Mutating a minibinder against a Pseudomonas aeruginosa gp16 family protein

The target is a gp16 family protein from Pseudomonas aeruginosa.

Target sequence: MALARGLLSKIHIARQQLGLQDDVYRQKLQAMFGKGSARDLSLRQAEQLLTEFKRLGWQPQPSKRAAGKPHNFSQLPAEVQVIEAQLAEMRLPWSYADKIAKQMFGVAKVAWLKKPDQLTAILAALHVEQEKRYLLAEVDRLCQGLGVEHPEQA

Starting binder sequence: MTAEETIRLFERLIKALKGTKIGERFQRVLDRYKRLMKKYGPGFDYPWDMEEYLKEVLRKARRR

All structures and outcomes here are model predictions, and none has been tested by experiment.

Round 1. With Asp49→Glu in the binder's third helix, predicted binding falls sharply. Asp49 has no consistent partner on the target, and the glutamate variant cannot be placed reliably. The contacts do not explain why a slightly longer acid costs so much. The starting design remains the baseline.

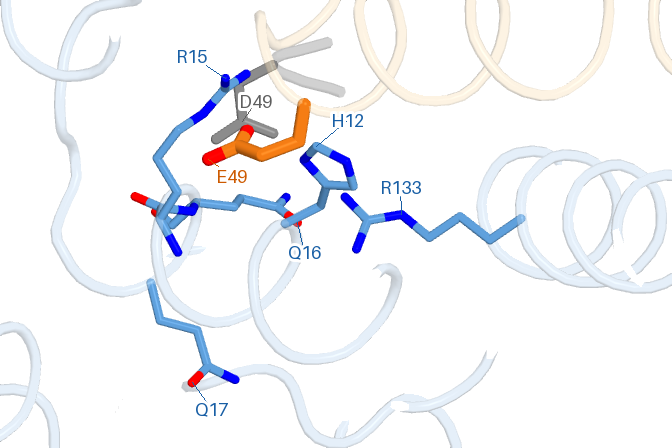
Asp49→Glu, overlaid on the earlier pose, with the old side chain gray, the new one orange, and target His12, Arg15, Gln16, Gln17 and Arg133 blue. Each close-up shows one of several predicted models, with close polar atoms joined by dashes; the text goes by what most predictions agree on, which may be fewer bonds.

Round 2. Relative to the baseline, Asp45→Asn/Glu56→His makes the modelled interaction much weaker. Binder loop residue Asp45 only grazes target Gln103, and Glu56 in helix 3 has no lasting contact. The variant finds no dependable binding position. Losing two negative charges may matter, but neither mutation can be singled out, and both are dropped.

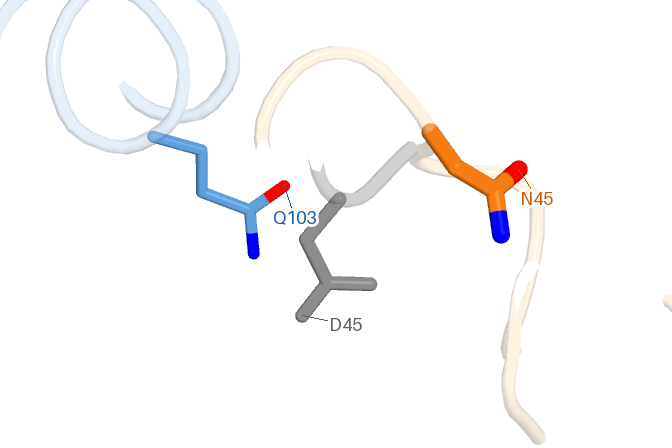
Asp45→Asn beside target Gln103.

Round 3. Predicted affinity for Tyr33→Asp is improved. In helix 2, the tyrosine rests against target Val128. Aspartate keeps that contact and adds a salt bridge to target Lys132, a charge pairing that plausibly explains the gain. The binder shifts: its Tyr46 gains a hydrogen bond to target Glu129, while its Val29 and Arg64 leave target Lys132 and His150, respectively. This becomes the baseline.

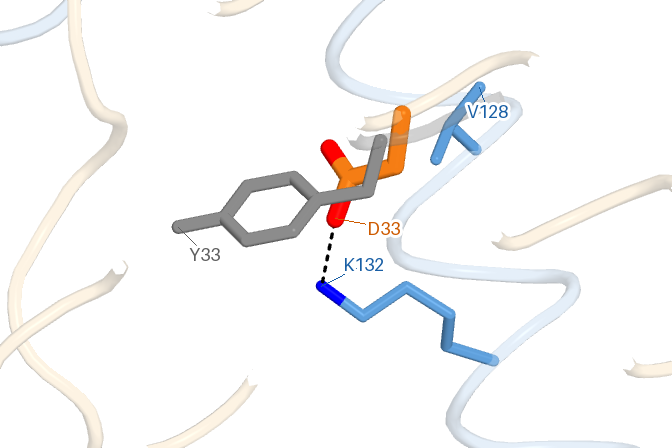
Tyr33→Asp with target Val128 and Lys132.

Round 4. With Lys60→Arg in helix 3, computed binding stays about level. Either positive side chain forms a salt bridge with target Asp140, which may be why the swap matters little. Packing against target Cys143 is lost, and binder Gly43 gains a backbone hydrogen bond to target Gln103. The baseline keeps lysine.

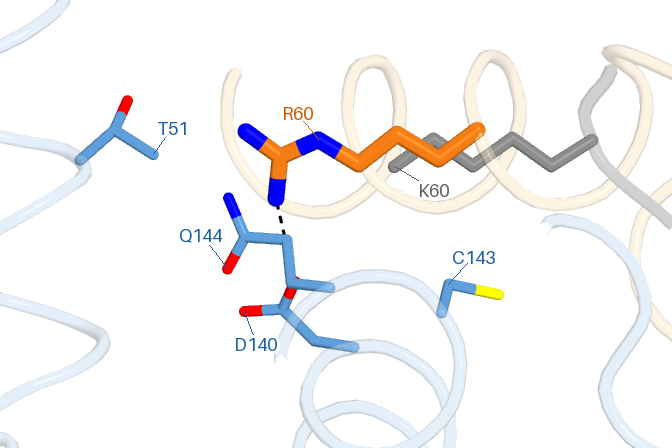
Lys60→Arg with target Thr51, Asp140, Cys143 and Gln144.

Round 5. Compared with the baseline, Tyr40→Trp/Phe44→Pro/Glu56→Ala makes the predicted interaction stronger. At the end of helix 2, tryptophan offers a larger ring to the same nonpolar target patch of Met104, Phe105 and Ala121. Pro44 keeps the loop against target Tyr96 and Lys99, adds Ile100, and may stiffen the backbone. Ala56 gives up a salt bridge to target Arg39, while binder Phe26 gains contact with target Lys132. The credit cannot be divided, and all three mutations carry forward.

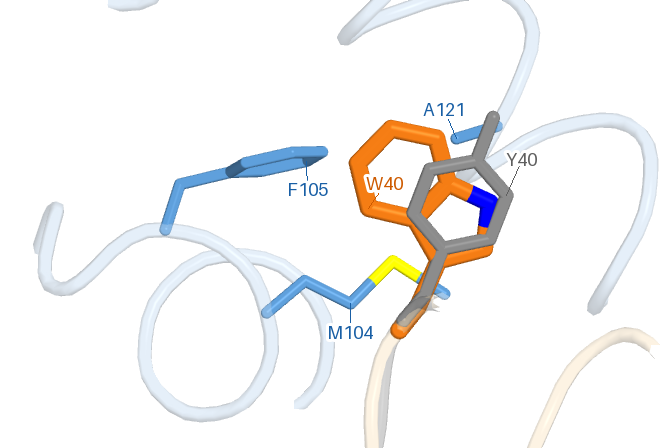
Tyr40→Trp with target Met104, Phe105 and Ala121, the old binder overlaid on the new pose.

Round 6. Expected affinity for Pro47→Ser/Lys60→Arg is improved. Serine loses the loop proline's contact with target Tyr96, and binder Phe26 leaves target Lys132. Arg60 holds the salt bridge to target Asp140 and also reaches Gln144. Arginine alone is neutral in round 4, so the gain may come from serine or from arginine's changed surroundings. Both enter the baseline.

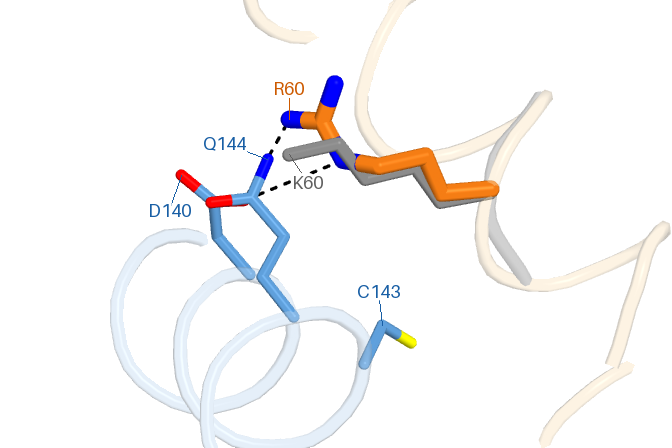
Lys60→Arg with target Asp140, Cys143 and Gln144, the old binder overlaid on the new pose.

Round 7. With Trp40→Tyr/Tyr53→Phe in place, modelled binding holds roughly steady. Tyr40 covers the same patch as tryptophan and retains a backbone hydrogen bond to target Gln103. In helix 3, Phe53 lacks the hydroxyl that bonds to target Asp140, but still lies against that residue and Leu136, and adds Ala137. The ring may therefore matter more than the hydroxyl. Neither mutation is kept.

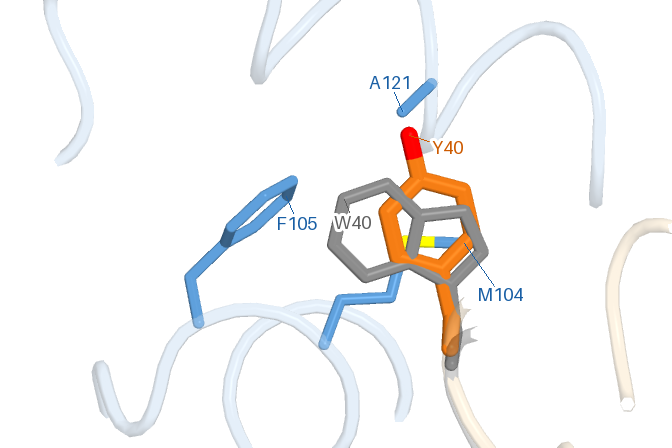
Trp40→Tyr with target Met104, Phe105 and Ala121.

Round 8. Relative to the baseline, Tyr53→Asp weakens the computed interaction. Packing against target Leu136 and Asp140 disappears along with the hydrogen bond. A short acid probably covers the leucine poorly and is repelled by Asp140. The binder moves, and its Tyr46 gains a hydrogen bond to target Lys132. Tyr53 stays.

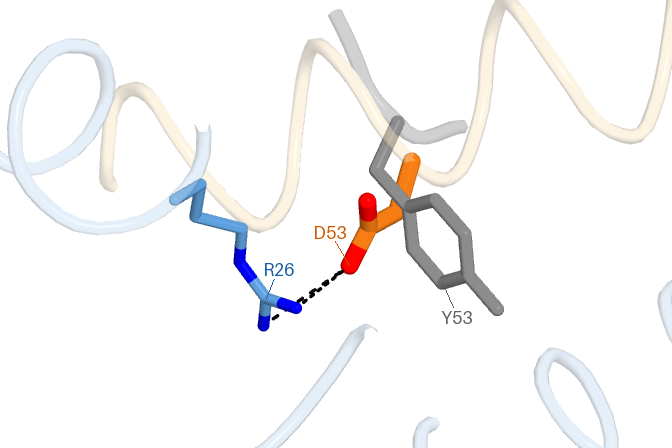
Tyr53→Asp with target Arg26, the old binder overlaid on the new pose.

Round 9. Predicted affinity for Ala16→Ile/Asp49→Phe is essentially unaltered. In helix 1, Ala16 only skims target His150 and Glu152, and isoleucine finds no regular partner. Phe49 brushes target Gly19 and Leu56 in a shifted pose. Neither larger side chain seems to gain useful packing, and the baseline stands.

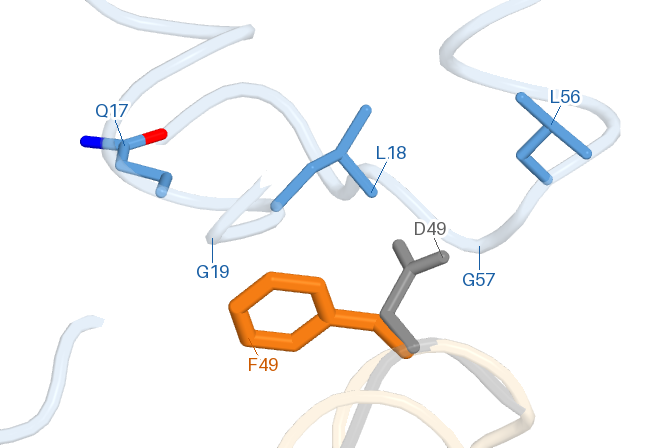
Asp49→Phe with target Gln17, Leu18, Gly19, Leu56 and Gly57, the old binder overlaid on the new pose.

Round 10. With Met1→Ile/Phe26→Leu/Arg60→Tyr in place, predicted binding falls. Binder residue 1 has no stable contact in either form. Phe26 in helix 2 spans target Leu135, Leu136 and Val139, whereas leucine reaches only Leu135. Tyr60 trades the target Asp140 salt bridge and Gln144 contact for packing against Cys143, and the pose changes. Reduced nonpolar coverage and the lost charge pair could both contribute. The set is dropped.

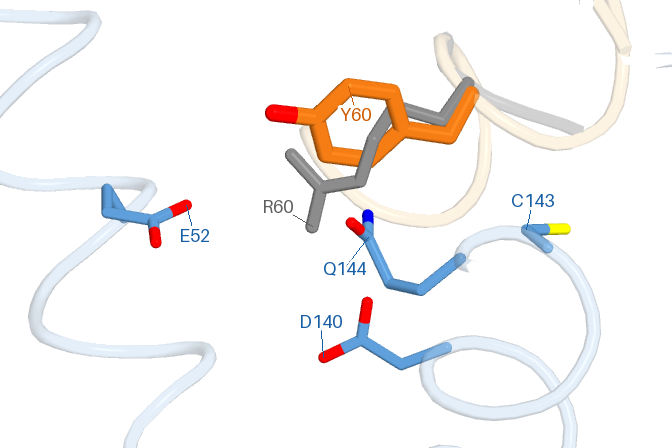
Arg60→Tyr with target Glu52, Asp140, Cys143 and Gln144, the old binder overlaid on the new pose.

Round 11. Against the baseline, Trp40→Tyr/Tyr53→Phe/Ala61→Asn makes the modelled interaction weaker. Both rings keep their packing, but the hydrogen bonds to target Gln103 and Asp140 are lost. In helix 3, Ala61 lightly touches target Cys143 and His150, while asparagine grazes Val139 and Cys143. Comparison with round 7 points to Asn61, at least in this combination, perhaps because a polar amide suits those nonpolar neighbours poorly. Nothing carries forward.

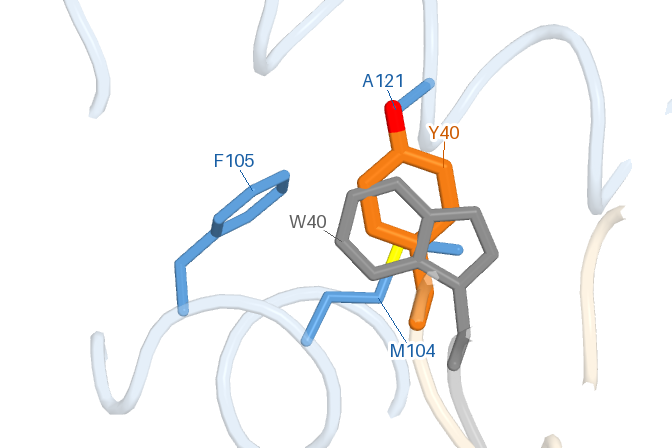
Trp40→Tyr beside target Met104, Phe105 and Ala121.

Round 12. Computed affinity for Leu54→Ala is about unchanged. Shortening this helix 3 side chain removes most of its contact with target Leu136, but binder Phe10 now meets that leucine and may compensate. The baseline retains Leu54.

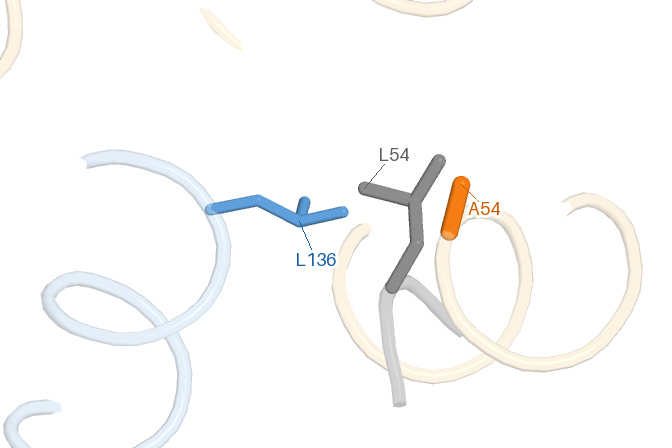
Leu54→Ala with target Leu136.

Round 13. With Arg25→Lys/Leu54→Glu in place, expected binding drops steeply. In the baseline, Arg25 of helix 2 lies against target Leu135, and binder Leu54 against target Leu136. The variant has no trustworthy pose. Lysine preserves a charge while glutamate introduces one at a nonpolar contact, making glutamate the likelier cause. Both are discarded.

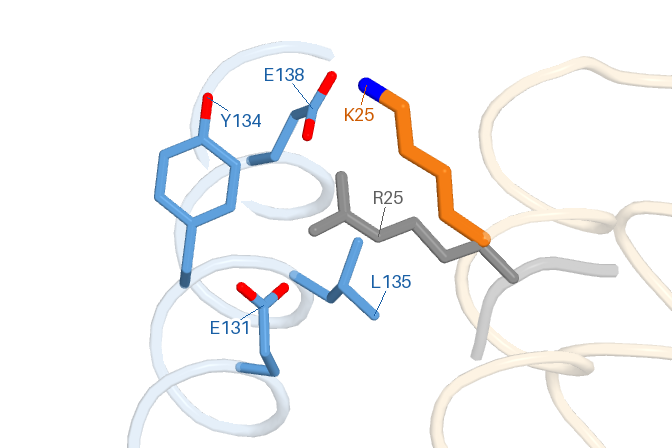
Arg25→Lys with target Glu131, Tyr134, Leu135 and Glu138.

Round 14. Relative to the baseline, Leu54→Glu alone makes the predicted interaction much weaker. Again the binder cannot be placed with confidence, so glutamate is sufficient for the loss. Since alanine is tolerated, the likely problem is burying a charge beside target Leu136, more than losing leucine's bulk. Leu54 stays.

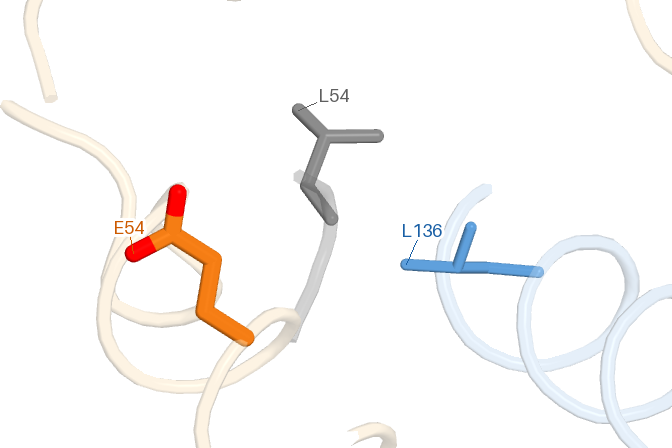
Leu54→Glu with target Leu136, the variant overlaid on the earlier pose.

Round 15. Modelled affinity for Lys18→Ile/Pro42→Tyr/Arg62→Asn is much the same. Binder residue 18 still just grazes target Glu152, and binder residue 62 still lacks a partner. Pro42 scarcely reaches target Gln103, whereas tyrosine settles against Ile100, Gln103, Met104 and Ala125. Along the same binder loop, Gly43 gains a backbone hydrogen bond to target Gln103, and Asp45 takes over target Tyr96 and Lys99. Binder Pro44 loses those two and target Ile100, so gains and losses may cancel. The baseline stands.

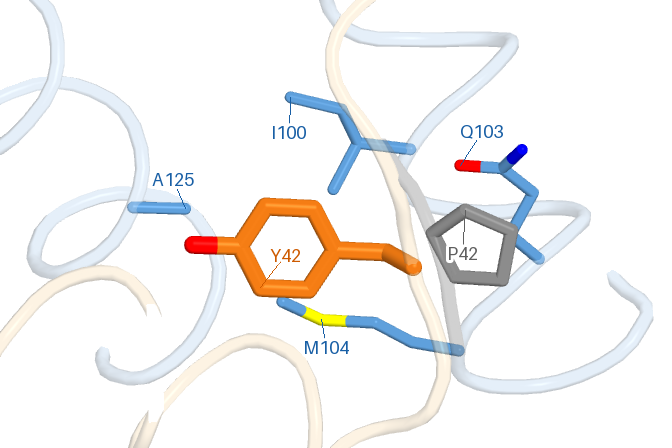
Pro42→Tyr with target Ile100, Gln103, Met104 and Ala125.

Round 16. With Phe26→Met/Gly41→Tyr/Tyr53→Asn in place, computed binding falls sharply. Met26 keeps target Leu135 but loses Leu136 and Val139. Asn53 hardly reaches target Leu136 and loses Asp140. In the shifted pose, binder Tyr41 covers the patch that Tyr42 occupies in round 15, and Pro44 again loses its contacts. New hydrogen bonds join binder Gly43 and Tyr46 to target Gln103 and Lys132, respectively. Removing both rings around target Leu136 plausibly outweighs these gains, though no mutation is isolated. None is kept.

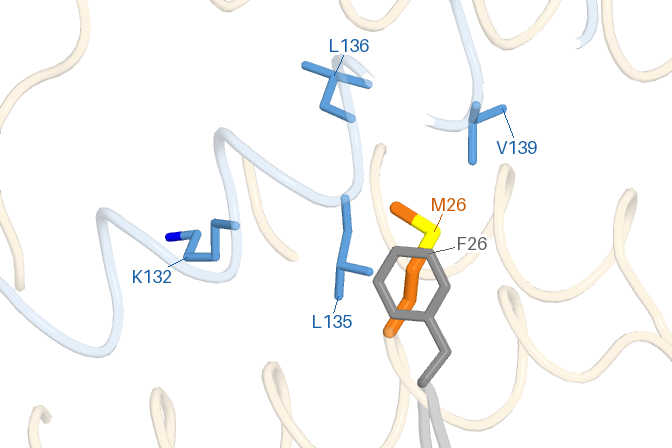
Phe26→Met with target Lys132, Leu135, Leu136 and Val139.

Round 17. Compared with the baseline, Arg25→Lys/Tyr46→Asp makes the predicted interaction far weaker. Lys25 preserves the contact with target Leu135. Loop residue Tyr46 rests against target Glu129 and hydrogen-bonds to it, whereas aspartate pairs with target Lys99 instead. The binder shifts, and its Val29 loses the contact with target Lys132 that it has in the current baseline. Replacing Glu129's partner with a like charge is the more plausible cause, although Lys25 is never tested alone. Both are dropped.

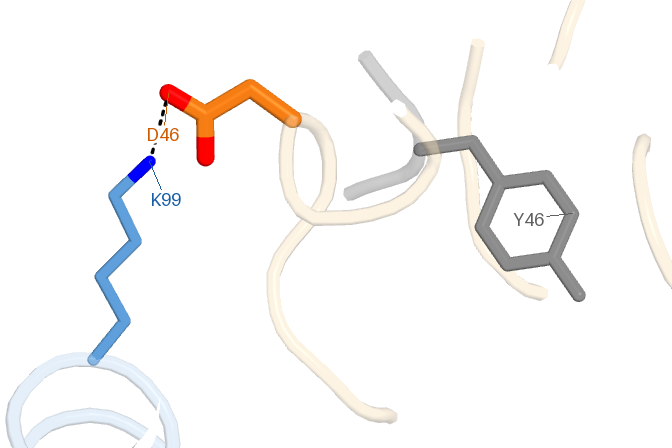
Tyr46→Asp with target Lys99, the old binder overlaid on the new pose.

The best design is the baseline from round 6, carrying Tyr33→Asp/Tyr40→Trp/Phe44→Pro/Pro47→Ser/Glu56→Ala/Lys60→Arg. It is predicted to bind far better than the start, with a confidently modelled interface.

Final binder sequence: MTAEETIRLFERLIKALKGTKIGERFQRVLDRDKRLMKKWGPGPDYSWDMEEYLKAVLRRARRR

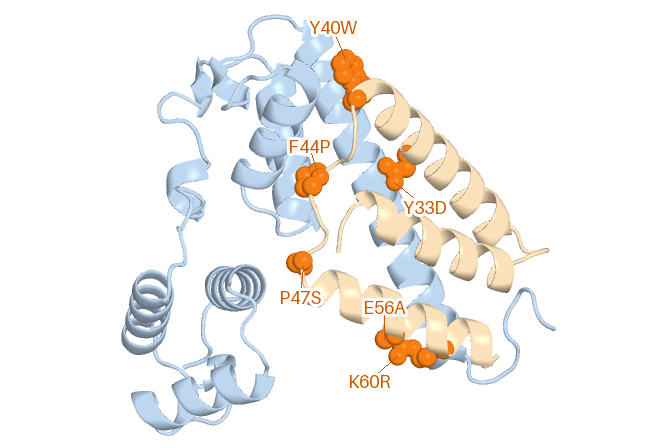
The final complex, with the target pale blue, the binder pale orange, and side chains that differ from the start as orange spheres.

The predictions favor a binder that covers target Leu135, Leu136 and Val139 with nonpolar side chains. Binder Phe26 and Tyr53 supply rings there, supported by Leu17, Ile22, Leu54 and Val57. Phenylalanine appears acceptable at binder position 53, as does alanine at 54. Around this core they favor complementary polar partners: binder Asp33 for target Lys132, a positive residue at 60 for target Asp140, and binder Tyr46 for target Glu129. An aromatic residue at binder position 40 covers target Met104, Phe105 and Ala121, while binder Pro44 meets target Tyr96, Lys99 and Ile100.

The predictions disfavor acids at binder positions 53 and 54 and, for unexplained reasons, glutamate at 49. With less certainty, because the evidence comes from combined mutations, they also disfavor an acid at 46, asparagine at 61, the Asn45/His56 pair, and loss of the ring at 26 or the charge at 60. Extra packing from the binder's loop brings no predicted gain in the variants where it displaces existing contacts.